# Designing a minibinder against restriction endonuclease subunit S

The target is restriction endonuclease subunit S from Stutzerimonas stutzeri, or possibly one domain of it: MKGVAVHQLLTGQARLPGFGGEWEMKRLGDVARFFKGKGLPKSALVLGGAQPCIHYGELFTQYGERIMRTLSQTDWVDGCVFSEEGDVLMPTSDVTPRGLAKASCILSGGVVVGGDILIIRLDKSIDGTFLSYIIRYQEEQVLSLVTGSTVYHLYASDMKNFKFYAPPTIEEQKAIVEVLSDVDDELAALEARRDKACQLKQGMMQELLTGRIRLTNQGA

The starting binder is an 86-residue miniprotein: DEERRRFARRLRGRIVLGAIVERLLSSLPPEERDELQRLLEEQFPSSARRVLSLSDDDDDDDDEFRELLEEAAEDFYAIHDRFRAR

Folding the sequences together gives this model.
């Protein structure tokens, strides 16, 4: 869990200034239509391909709550399924159930969506990135909806019963998303800066040791 | 909107610093976490205190806030690194 403040924002216990009204419980099946991605074997991923795409494996490791840029391309378009802006994507099977609570909102339409991906297409009352934060935050509810014993599955019929509270306006949902996405961006930047400093230290130590070792072990 | 922006900045600072501390504690075996937490509380950086105590009257721009946040993160990292070196 990301801490008390995140919990309070995603439950409406703390409100950003300028917003009011009661948060309302929503059932996902009442505010969304469901589709599945199709095809796109891993071998169809081609560097520099004509069409942006998402392979289901990428949802586990490559994307967070927002997909601003796709990492993969393909020339495979026969019978494919395309994203619409604001679609929420989830993997539909995994050997571990926690992998299935990986929701990502794609911000671009026209992206090829591969097989084993559930597409949640929301009506105008719910922001897709907000839903992605909610789904990942409410991991235990997602786990209660999965089925299986060796390979776990998440079906549209199960996700239709996902329940969550949402603020009454899309504007508040977007404002919450902005705060949370800014936090995520800042954390990523701080981590990258720390990693760079560590690499520099290691590189400087390695030059000292190589130079010292070279002077004592020259010609080895 | 101005009030919302200042509120969001303070909220962002609390969440980021809390996440950093949580990550540092989680990098340790459970038996060491209480000791590091006590040390972080005892040597709580003044930079982190400044991030958490920003008032509505502060007219900081985003670059100054980001620099203060970076300083606070580095101060937490330094305490953690000294703890690990013991």
């Amino acid at each position: 869990m990301k801490g008390v403040a995140v919990h309070q924002l995603l439950t409406g216990q703390a409100r950003l200034p300028g917003f009011g009204g009661e948060w309302e419980m929503k059932r996902l099946g009442d505010v969304a239509r469901f589709f599945k991605g199709k095809g796109l074997p891993k071998s169809a991923l081609v560097l520099g391909g004509a069409q942006p795409c998402i392979h289901y494996g990428e949802l586990f490791t490559q994307y967070g709550e927002r997909i601003m840029r796709t990492l993969s391309q393909t020339d495979w378009v026969d019978g494919c399924v395309f994203s619409e802006e604001g679609d929420v994507l989830m993997p539909t099977s995994d050997v571990t159930p926690r992998g299935l609570a990986k929701a990502s909102c794609i911000l671009s339409g026209g992206v090829v969506v591969g097989g084993d991906i559930l597409i949640i297409r929301l009506d105008k009352s719910i922001d897709g990135t907000f839903l992605s934060y909610i789904i990942r935050y409410q991991e235990e509810q997602v786990l209660s909806l999965v089925t299986g014993s060796t390979v776990y599955h998440l079906y549209a019929s199960d996700m239709k019963n996902f329940k969550f509270y949402a603020p009454p306006t899309i504007e508040e949902q977007k404002a919450i998303v902005e705060v949370l996405s800014d936090v995520d961006d800042e954390l990523a930047a701080l981590e990258a800066r720390r990693d760079k400093a560590c690499q520099l230290k290691q590189g400087m130590m390695q030059e000292l040791l190589t130079g010292r070792i070279r002077l004592t072990n020259q010609g080895a | 909107d101005e009030e919302r922006r200042r509120f969001a900045r303070r909220l962002r600072g609390r969440i980021v610093l809390g996440a950093i501390v949580e990550r540092l504690l989680s990098s340790l075996p459970p038996e060491e976490r209480d000791e590091l937490q006590r040390l972080l509380e005892e040597q709580f950086p003044s930079s982190a205190r400044r991030v958490l105590s920003l008032s509505d009257d502060d007219d900081d721009d985003d670059d100054e806030f980001r620099e203060l946040l970076e300083e606070a993160a580095e101060d937490f990292y330094a305490i953690h690194d000294r703890f690990r070196a013991r």

The site combines the target's N-terminal region, including a loop around P17, with a helical stretch from V179 to K201 that mixes hydrophobic and charged side chains. The binder meets it with helices 1 and 4. All structures and outcomes here are predicted by a model, and none has been measured.

Each design makes substitutions in the current lead, the best binder so far, and is compared with it. The starting binder is the first lead.

## The central patch and its charged rim

Q: What happens with I15→V in helix 1 and E70→D in helix 4?

A: Computed binding goes down sharply. In the lead, the binder's I15 rests on the target's A5, V6 and V183, while E70 lies against the target's L190 and forms a salt bridge with R193. Both substitutions keep the chemistry but remove a carbon, and the model can no longer place the binder reliably. This design cannot separate their effects, and neither is kept.

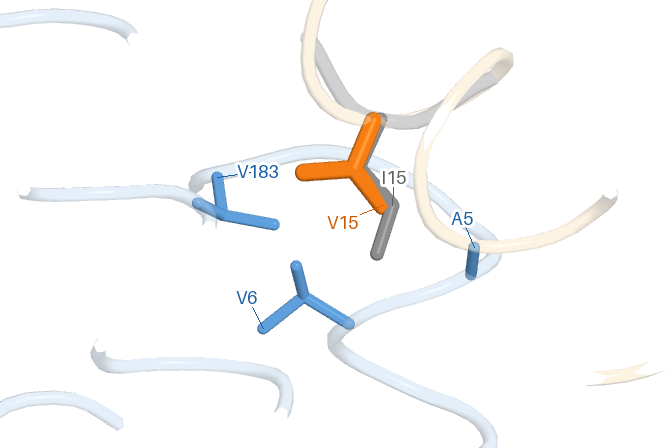
I15→V, laid onto the earlier design's pose near the target's A5, V6 and V183, with the old side chain in gray, the new one in orange and target residues in blue. Throughout, dashed lines are the polar contacts of just the one model drawn; the text counts only contacts that most of the models share.

Q: And I15→V by itself?

A: It is predicted to diminish binding greatly, and the pose is again uncertain. The binder's I15 spans the target's N-terminal helix, at A5 and V6, and its long helix, at V183. Valine is probably too short to fill that hydrophobic junction. This substitution is enough for a large drop, so the previous design says little about E70→D.

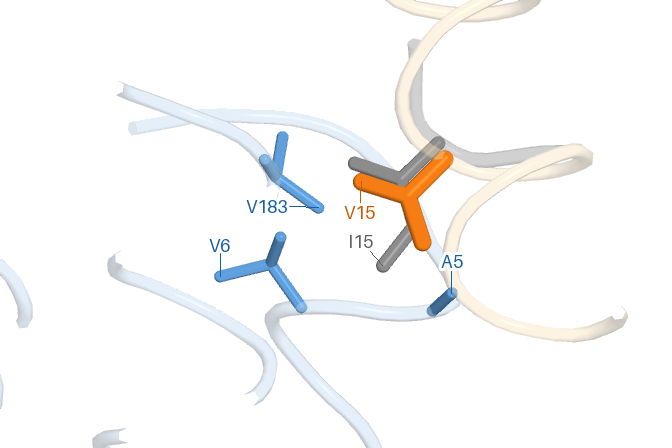
I15→V beside the target's A5, V6 and V183.

Q: How does the charge reversal D81→K, in helix 4, fare?

A: It ranks about level with the lead. The binder's D81 forms a salt bridge with the target's R194. Lysine gives this up and sits near the like charge of the target's K201, and the binder's R23 also loses contact with the target's L187. These interactions apparently count for little, perhaps because water screens charges at the rim. The lead keeps D81.

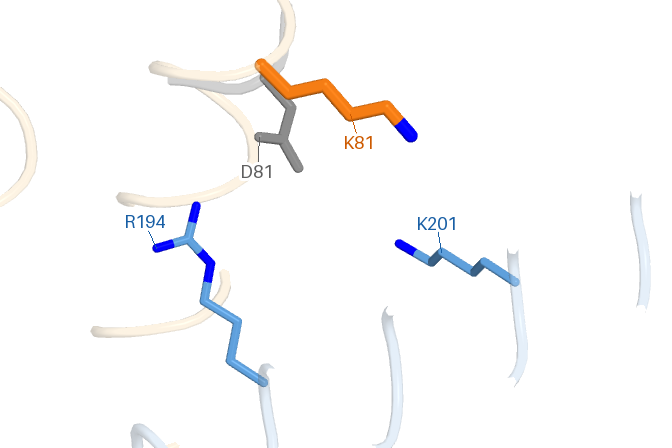
D81→K with the target's R194 and K201.

## The P17 loop and the long helix

Q: What comes of pairing R4→E, near the start of helix 1, with E70→D?

A: The pair is predicted to destabilize the complex severely. In the lead, the binder's R4 hydrogen-bonds to the backbone of the target's P17 and lies against P17 and F19. Glutamate cannot donate such a bond, and aspartate at binder position 70 has less reach toward the target's R193. No dependable pose emerges, and either substitution could be responsible.

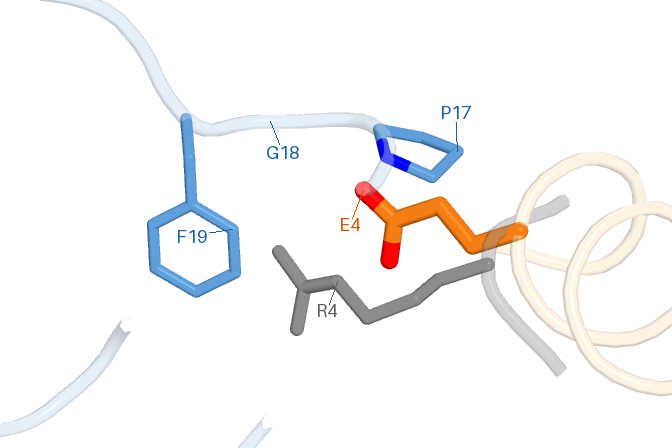
R4→E next to the target's P17, G18 and F19.

Q: What does R12→Y do in helix 1?

A: The design ranks far lower, with no settled placement on the target. The binder's R12 lies along the target's D182 and V183 and forms a salt bridge with D182. Arginine suits this spot because its carbon chain can cover a hydrophobic surface while its tip pairs with an acid. Tyrosine supplies bulk without the charge or flexibility, which may explain the loss.

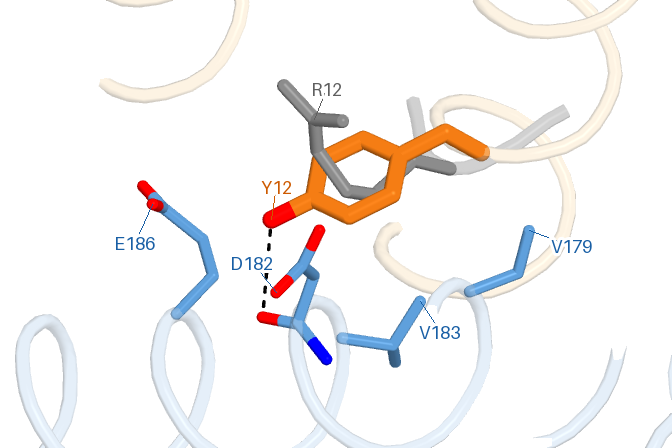
R12→Y among the target's V179, D182, V183 and E186.

Q: How do I20→F in helix 1 and A73→L in helix 4 work out together?

A: Computed binding falls steeply. In the lead, the binder's I20 only grazes the target's L187 and L190, and A73 sits against L190. Two larger side chains might crowd the same patch or push the binder's helices apart. The model offers no trustworthy pose to check this, and the effect cannot be assigned to either substitution.

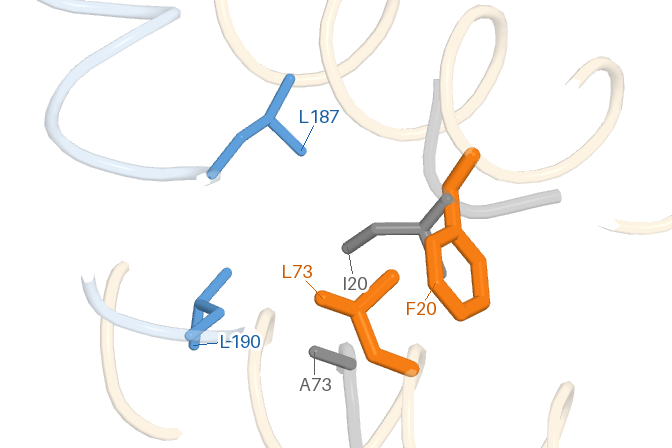
I20→F and A73→L near the target's L187 and L190.

Q: What about I20→A alone?

A: This is predicted to diminish binding heavily, leaving the binder's position unclear. The faint contact of I20 with the target's L187 and L190 does not explain so large an effect. Isoleucine may instead support the binder's own core and hold its helices in place, a job that alanine is too small to do.

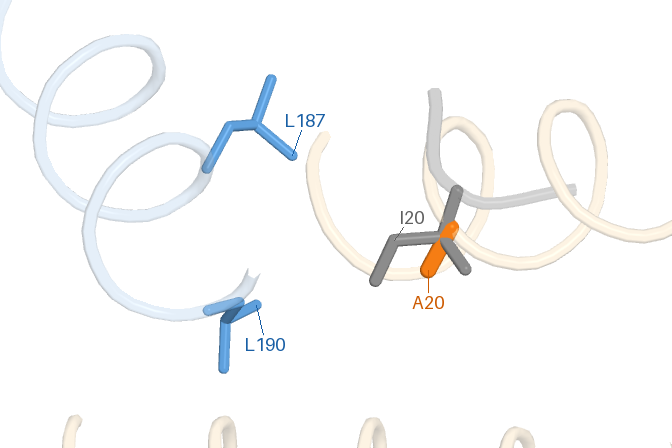
I20→A near the target's L187 and L190.

## Along helix 1

Q: What is the effect of F7→A?

A: Computed binding is essentially unchanged. The binder's F7 covers the target's L16 and P17, whereas alanine touches only P17, and the binder's R4 stops packing against P17 as well. The aromatic ring thus seems to add little at this loop. With no gain, F7 stays.

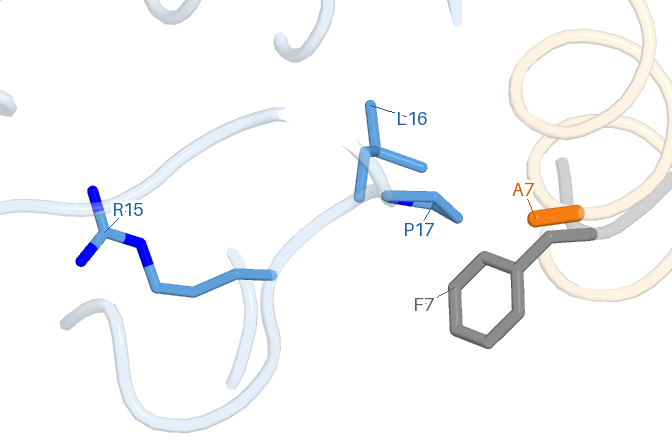
F7→A beside the target's R15, L16 and P17.

Q: Where does R23→P leave the design?

A: It ranks lower, and its pose is unresolved. The binder's R23 leans on the target's L187, but that contact disappears in the D81→K design at no evident cost. The backbone is the likelier cause, since proline lacks the amide hydrogen that a helix needs and tends to kink it.

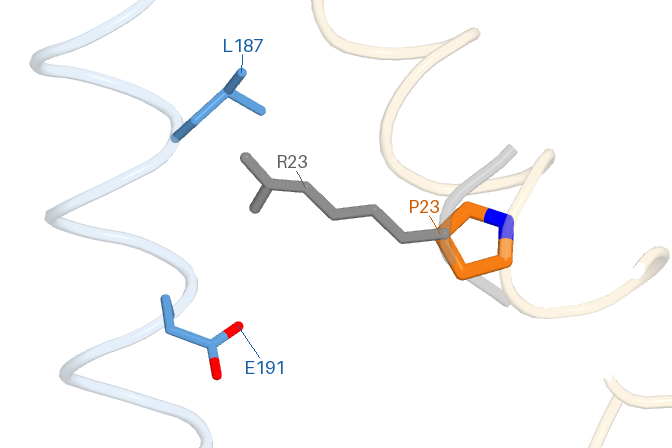
R23→P with the target's L187 and E191.

Q: How does the complex respond to L11→Y?

A: The substitution is predicted to destabilize it. In the lead, the binder's L11 meets the target's L9, leucine against leucine. Tyrosine is longer and stiffer and ends in a polar hydroxyl, so it plausibly fits this hydrophobic recess less well. The model finds no convincing arrangement for it.

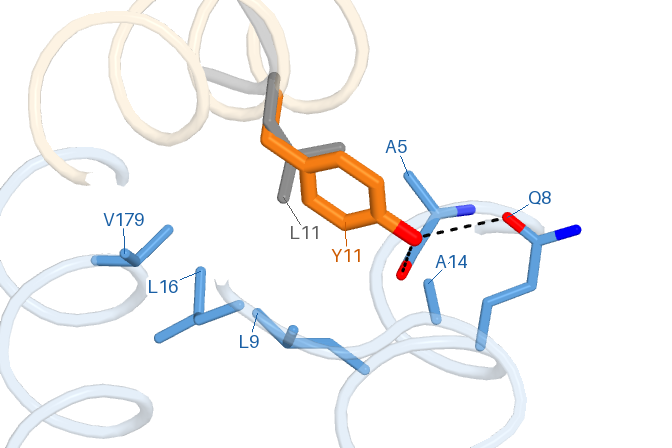
L11→Y surrounded by the target's A5, Q8, L9, A14, L16 and V179.

Q: What does R12→N bring?

A: Computed binding goes down by a wide margin, again without a reliable pose. Asparagine is short and neutral, so it cannot reproduce the salt bridge to the target's D182 and has little to lay over V183. Tyrosine and asparagine differ greatly in size yet fare alike, which suggests that this position needs arginine's combination of reach and positive charge.

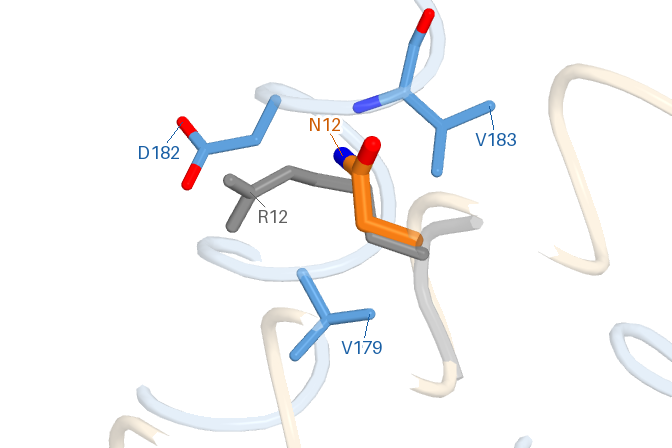
R12→N near the target's V179, D182 and V183.

Q: What follows from V16→A?

A: It is predicted to diminish binding, and the binder's placement becomes doubtful. The binder's V16 nestles among the target's V183, E186 and L187, in the middle of the interface. Removing its two methyl groups probably leaves a gap there. The starting binder remains the current lead.

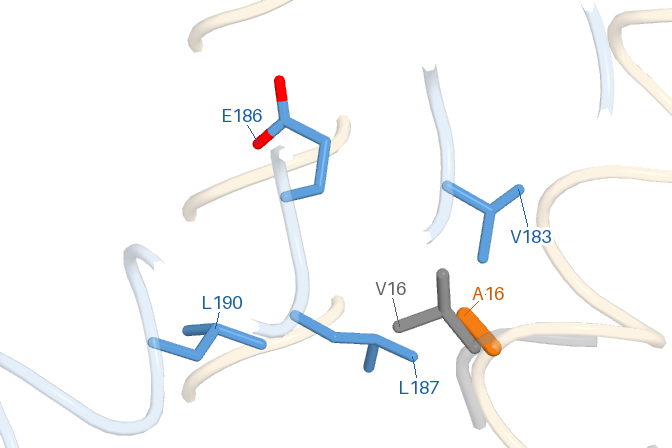
V16→A facing the target's V183, E186, L187 and L190.

## The face from V179 to R194

Q: What results from S27→E in helix 1 together with E70→H in helix 4?

A: The pair is predicted to boost binding greatly, and both substitutions enter the current lead. The binder's S27 has no lasting contact with the target, but E27 forms a salt bridge with the target's R194. H70 gives up the glutamate's salt bridge with the target's R193, still lies against L190 and R193, and adds a hydrogen bond to the target's E186.

Other binder residues adjust. R66 gains a salt bridge with the target's E186, and I20 settles on L190. D81 loses its bridge to the target's R194, while R23 leaves L187 and comes near the like charge of R194. Plausibly, removing an acid near E186 and adding one near R194 matches the target's charges better, but neither substitution can be credited alone.

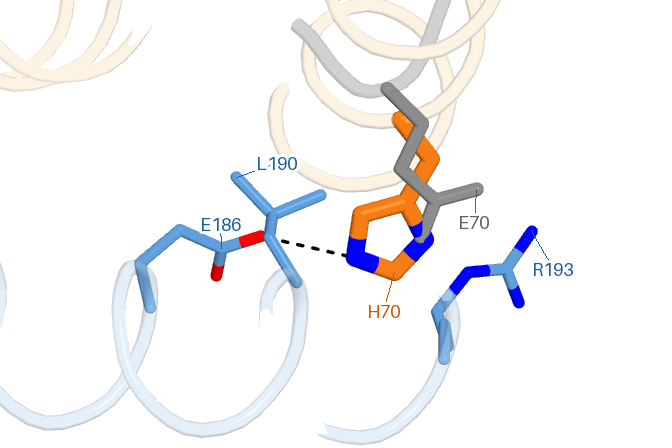
E70→H with the target's E186, L190 and R193.

Q: How does A8→M, in helix 1, compare with this lead?

A: It ranks lower. The binder's A8 just brushes the target's V179, while methionine reaches the target's L16, E178 and V179. Meanwhile the binder's E3 loses contact with the target's P17. The larger side chain may wedge the start of helix 1 away from the loop, so added contact need not mean a better fit. A8 stays.

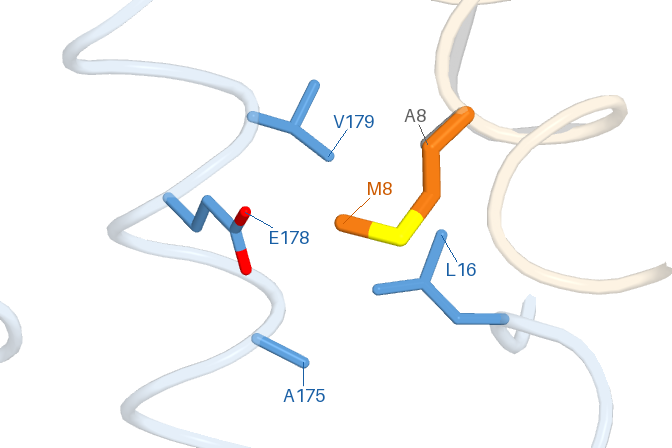
A8→M among the target's L16, A175, E178 and V179.

Q: What do V16→I and E27→D, both in helix 1, do together?

A: They are predicted to destabilize the complex. The binder's I16 touches the target's V183, E186 and L187, just as valine does, but the shorter D27 hardly reaches the target's R194 and loses the salt bridge. The binder's R12 also loses its bridge to the target's D182, and I20 slips off L190. The shorter acid, a helix nudged by isoleucine, or both could be responsible. Neither substitution is kept.

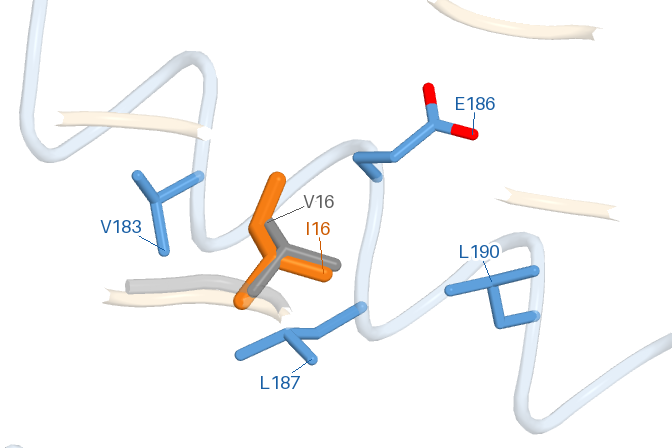
V16→I facing the target's V183, E186, L187 and L190.

Q: What happens with E74→F in helix 4?

A: Computed binding goes up, and F74 joins the current lead. The binder's E74 makes only glancing contact with the target's R193, whereas phenylalanine rests against both R193 and R194. An aromatic ring can lie along arginine's carbon chain and flat charged group, which likely serves better than an acid with no steady salt bridge. The gain comes even though the binder's I20 eases off the target's L190.

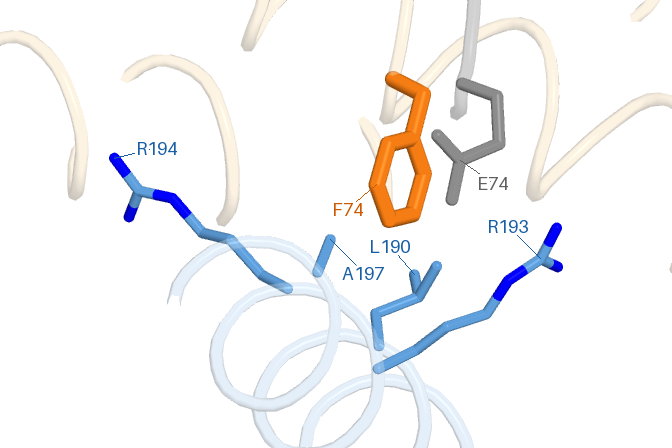
E74→F near the target's L190, R193, R194 and A197.

Q: How does A19→T fare in helix 1?

A: Predicted binding holds steady. Threonine touches the target's L187 as alanine does, and the binder's R23 no longer sits near the like charge of the target's R194. The position seems to have room for a slightly larger side chain without profiting from it, so the lead keeps A19.

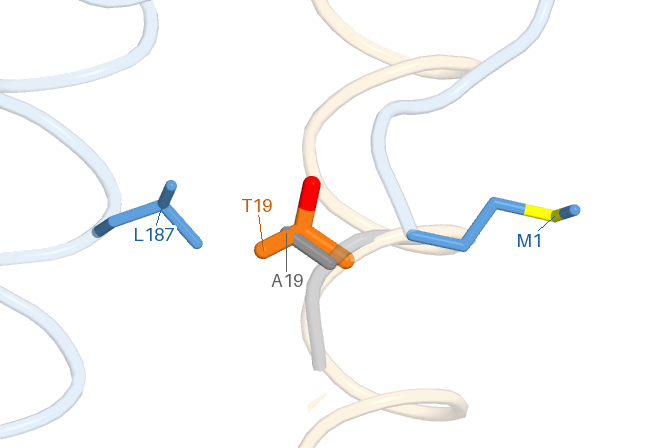
A19→T with the target's M1 and L187.

Q: What is the outcome of I20→V in helix 1 with Y77→D in helix 4?

A: The design ranks much lower, and the model cannot settle on a pose. In the lead, the binder's Y77 lies against the target's R194, and I20 only skims L187 and L190. Aspartate could in principle pair with arginine but lacks the ring's broad surface, while valine may weaken the binder's core, as suspected for alanine. Their effects cannot be separated, and neither is kept.

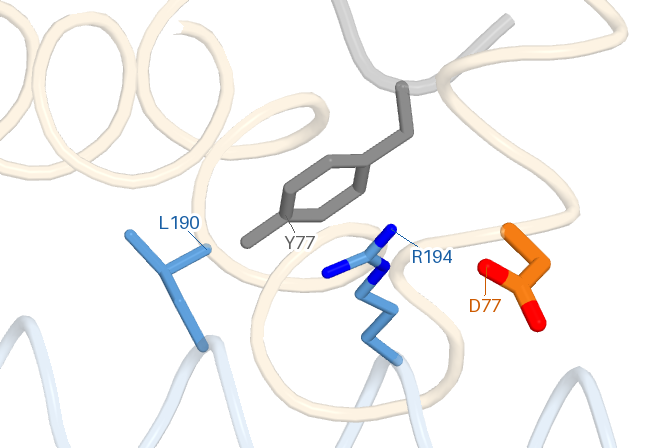
Y77→D, laid onto the earlier design's pose, near the target's L190 and R194.

## The whole interface

The best design overall carries S27→E, E70→H and E74→F: DEERRRFARRLRGRIVLGAIVERLLSELPPEERDELQRLLEEQFPSSARRVLSLSDDDDDDDDEFRELLHEAAFDFYAIHDRFRAR

It ranks far higher than the starting binder, and its interface is predicted with confidence.

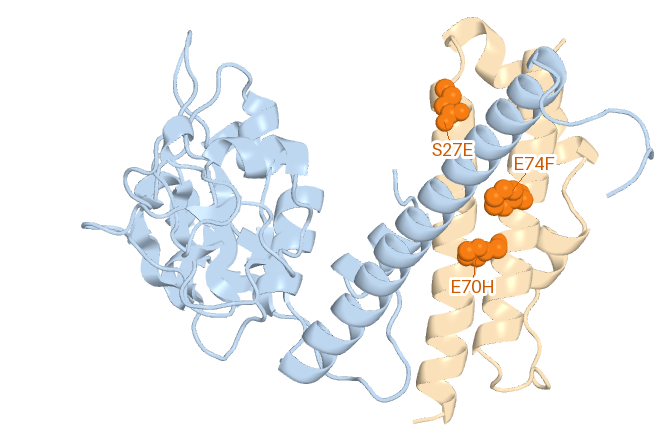
The final complex, with the target in pale blue, the binder in pale orange and the side chains that differ from the start as orange spheres.

The predictions favor closely fitted aliphatic side chains on helix 1: the binder's L11 against the target's L9, I15 across A5, V6 and V183, and V16 between V183 and L187. They also favor arginine at binder position 12, paired with the target's D182, and isoleucine at 20, possibly for the binder's own structure.

Further along, they favor glutamate at binder position 27, reaching the target's R194, together with histidine at 70, which in the final model hydrogen-bonds to the target's E186 and R193. Phenylalanine at 74 adds an aromatic face against the target's R193 and R194. The binder's R4, A73 and Y77 also contact the target, though their individual importance is untested.

The models disfavor shrinking binder positions 15, 16 or 20, adding bulk at 8 or 11, neutral replacements for R12, and proline within helix 1. Positions 7, 19 and 81 tolerate the substitutions tried. Overall, the predictions favor a snug hydrophobic center, flanked by well-placed charges and aromatic rings lying against the target's arginines.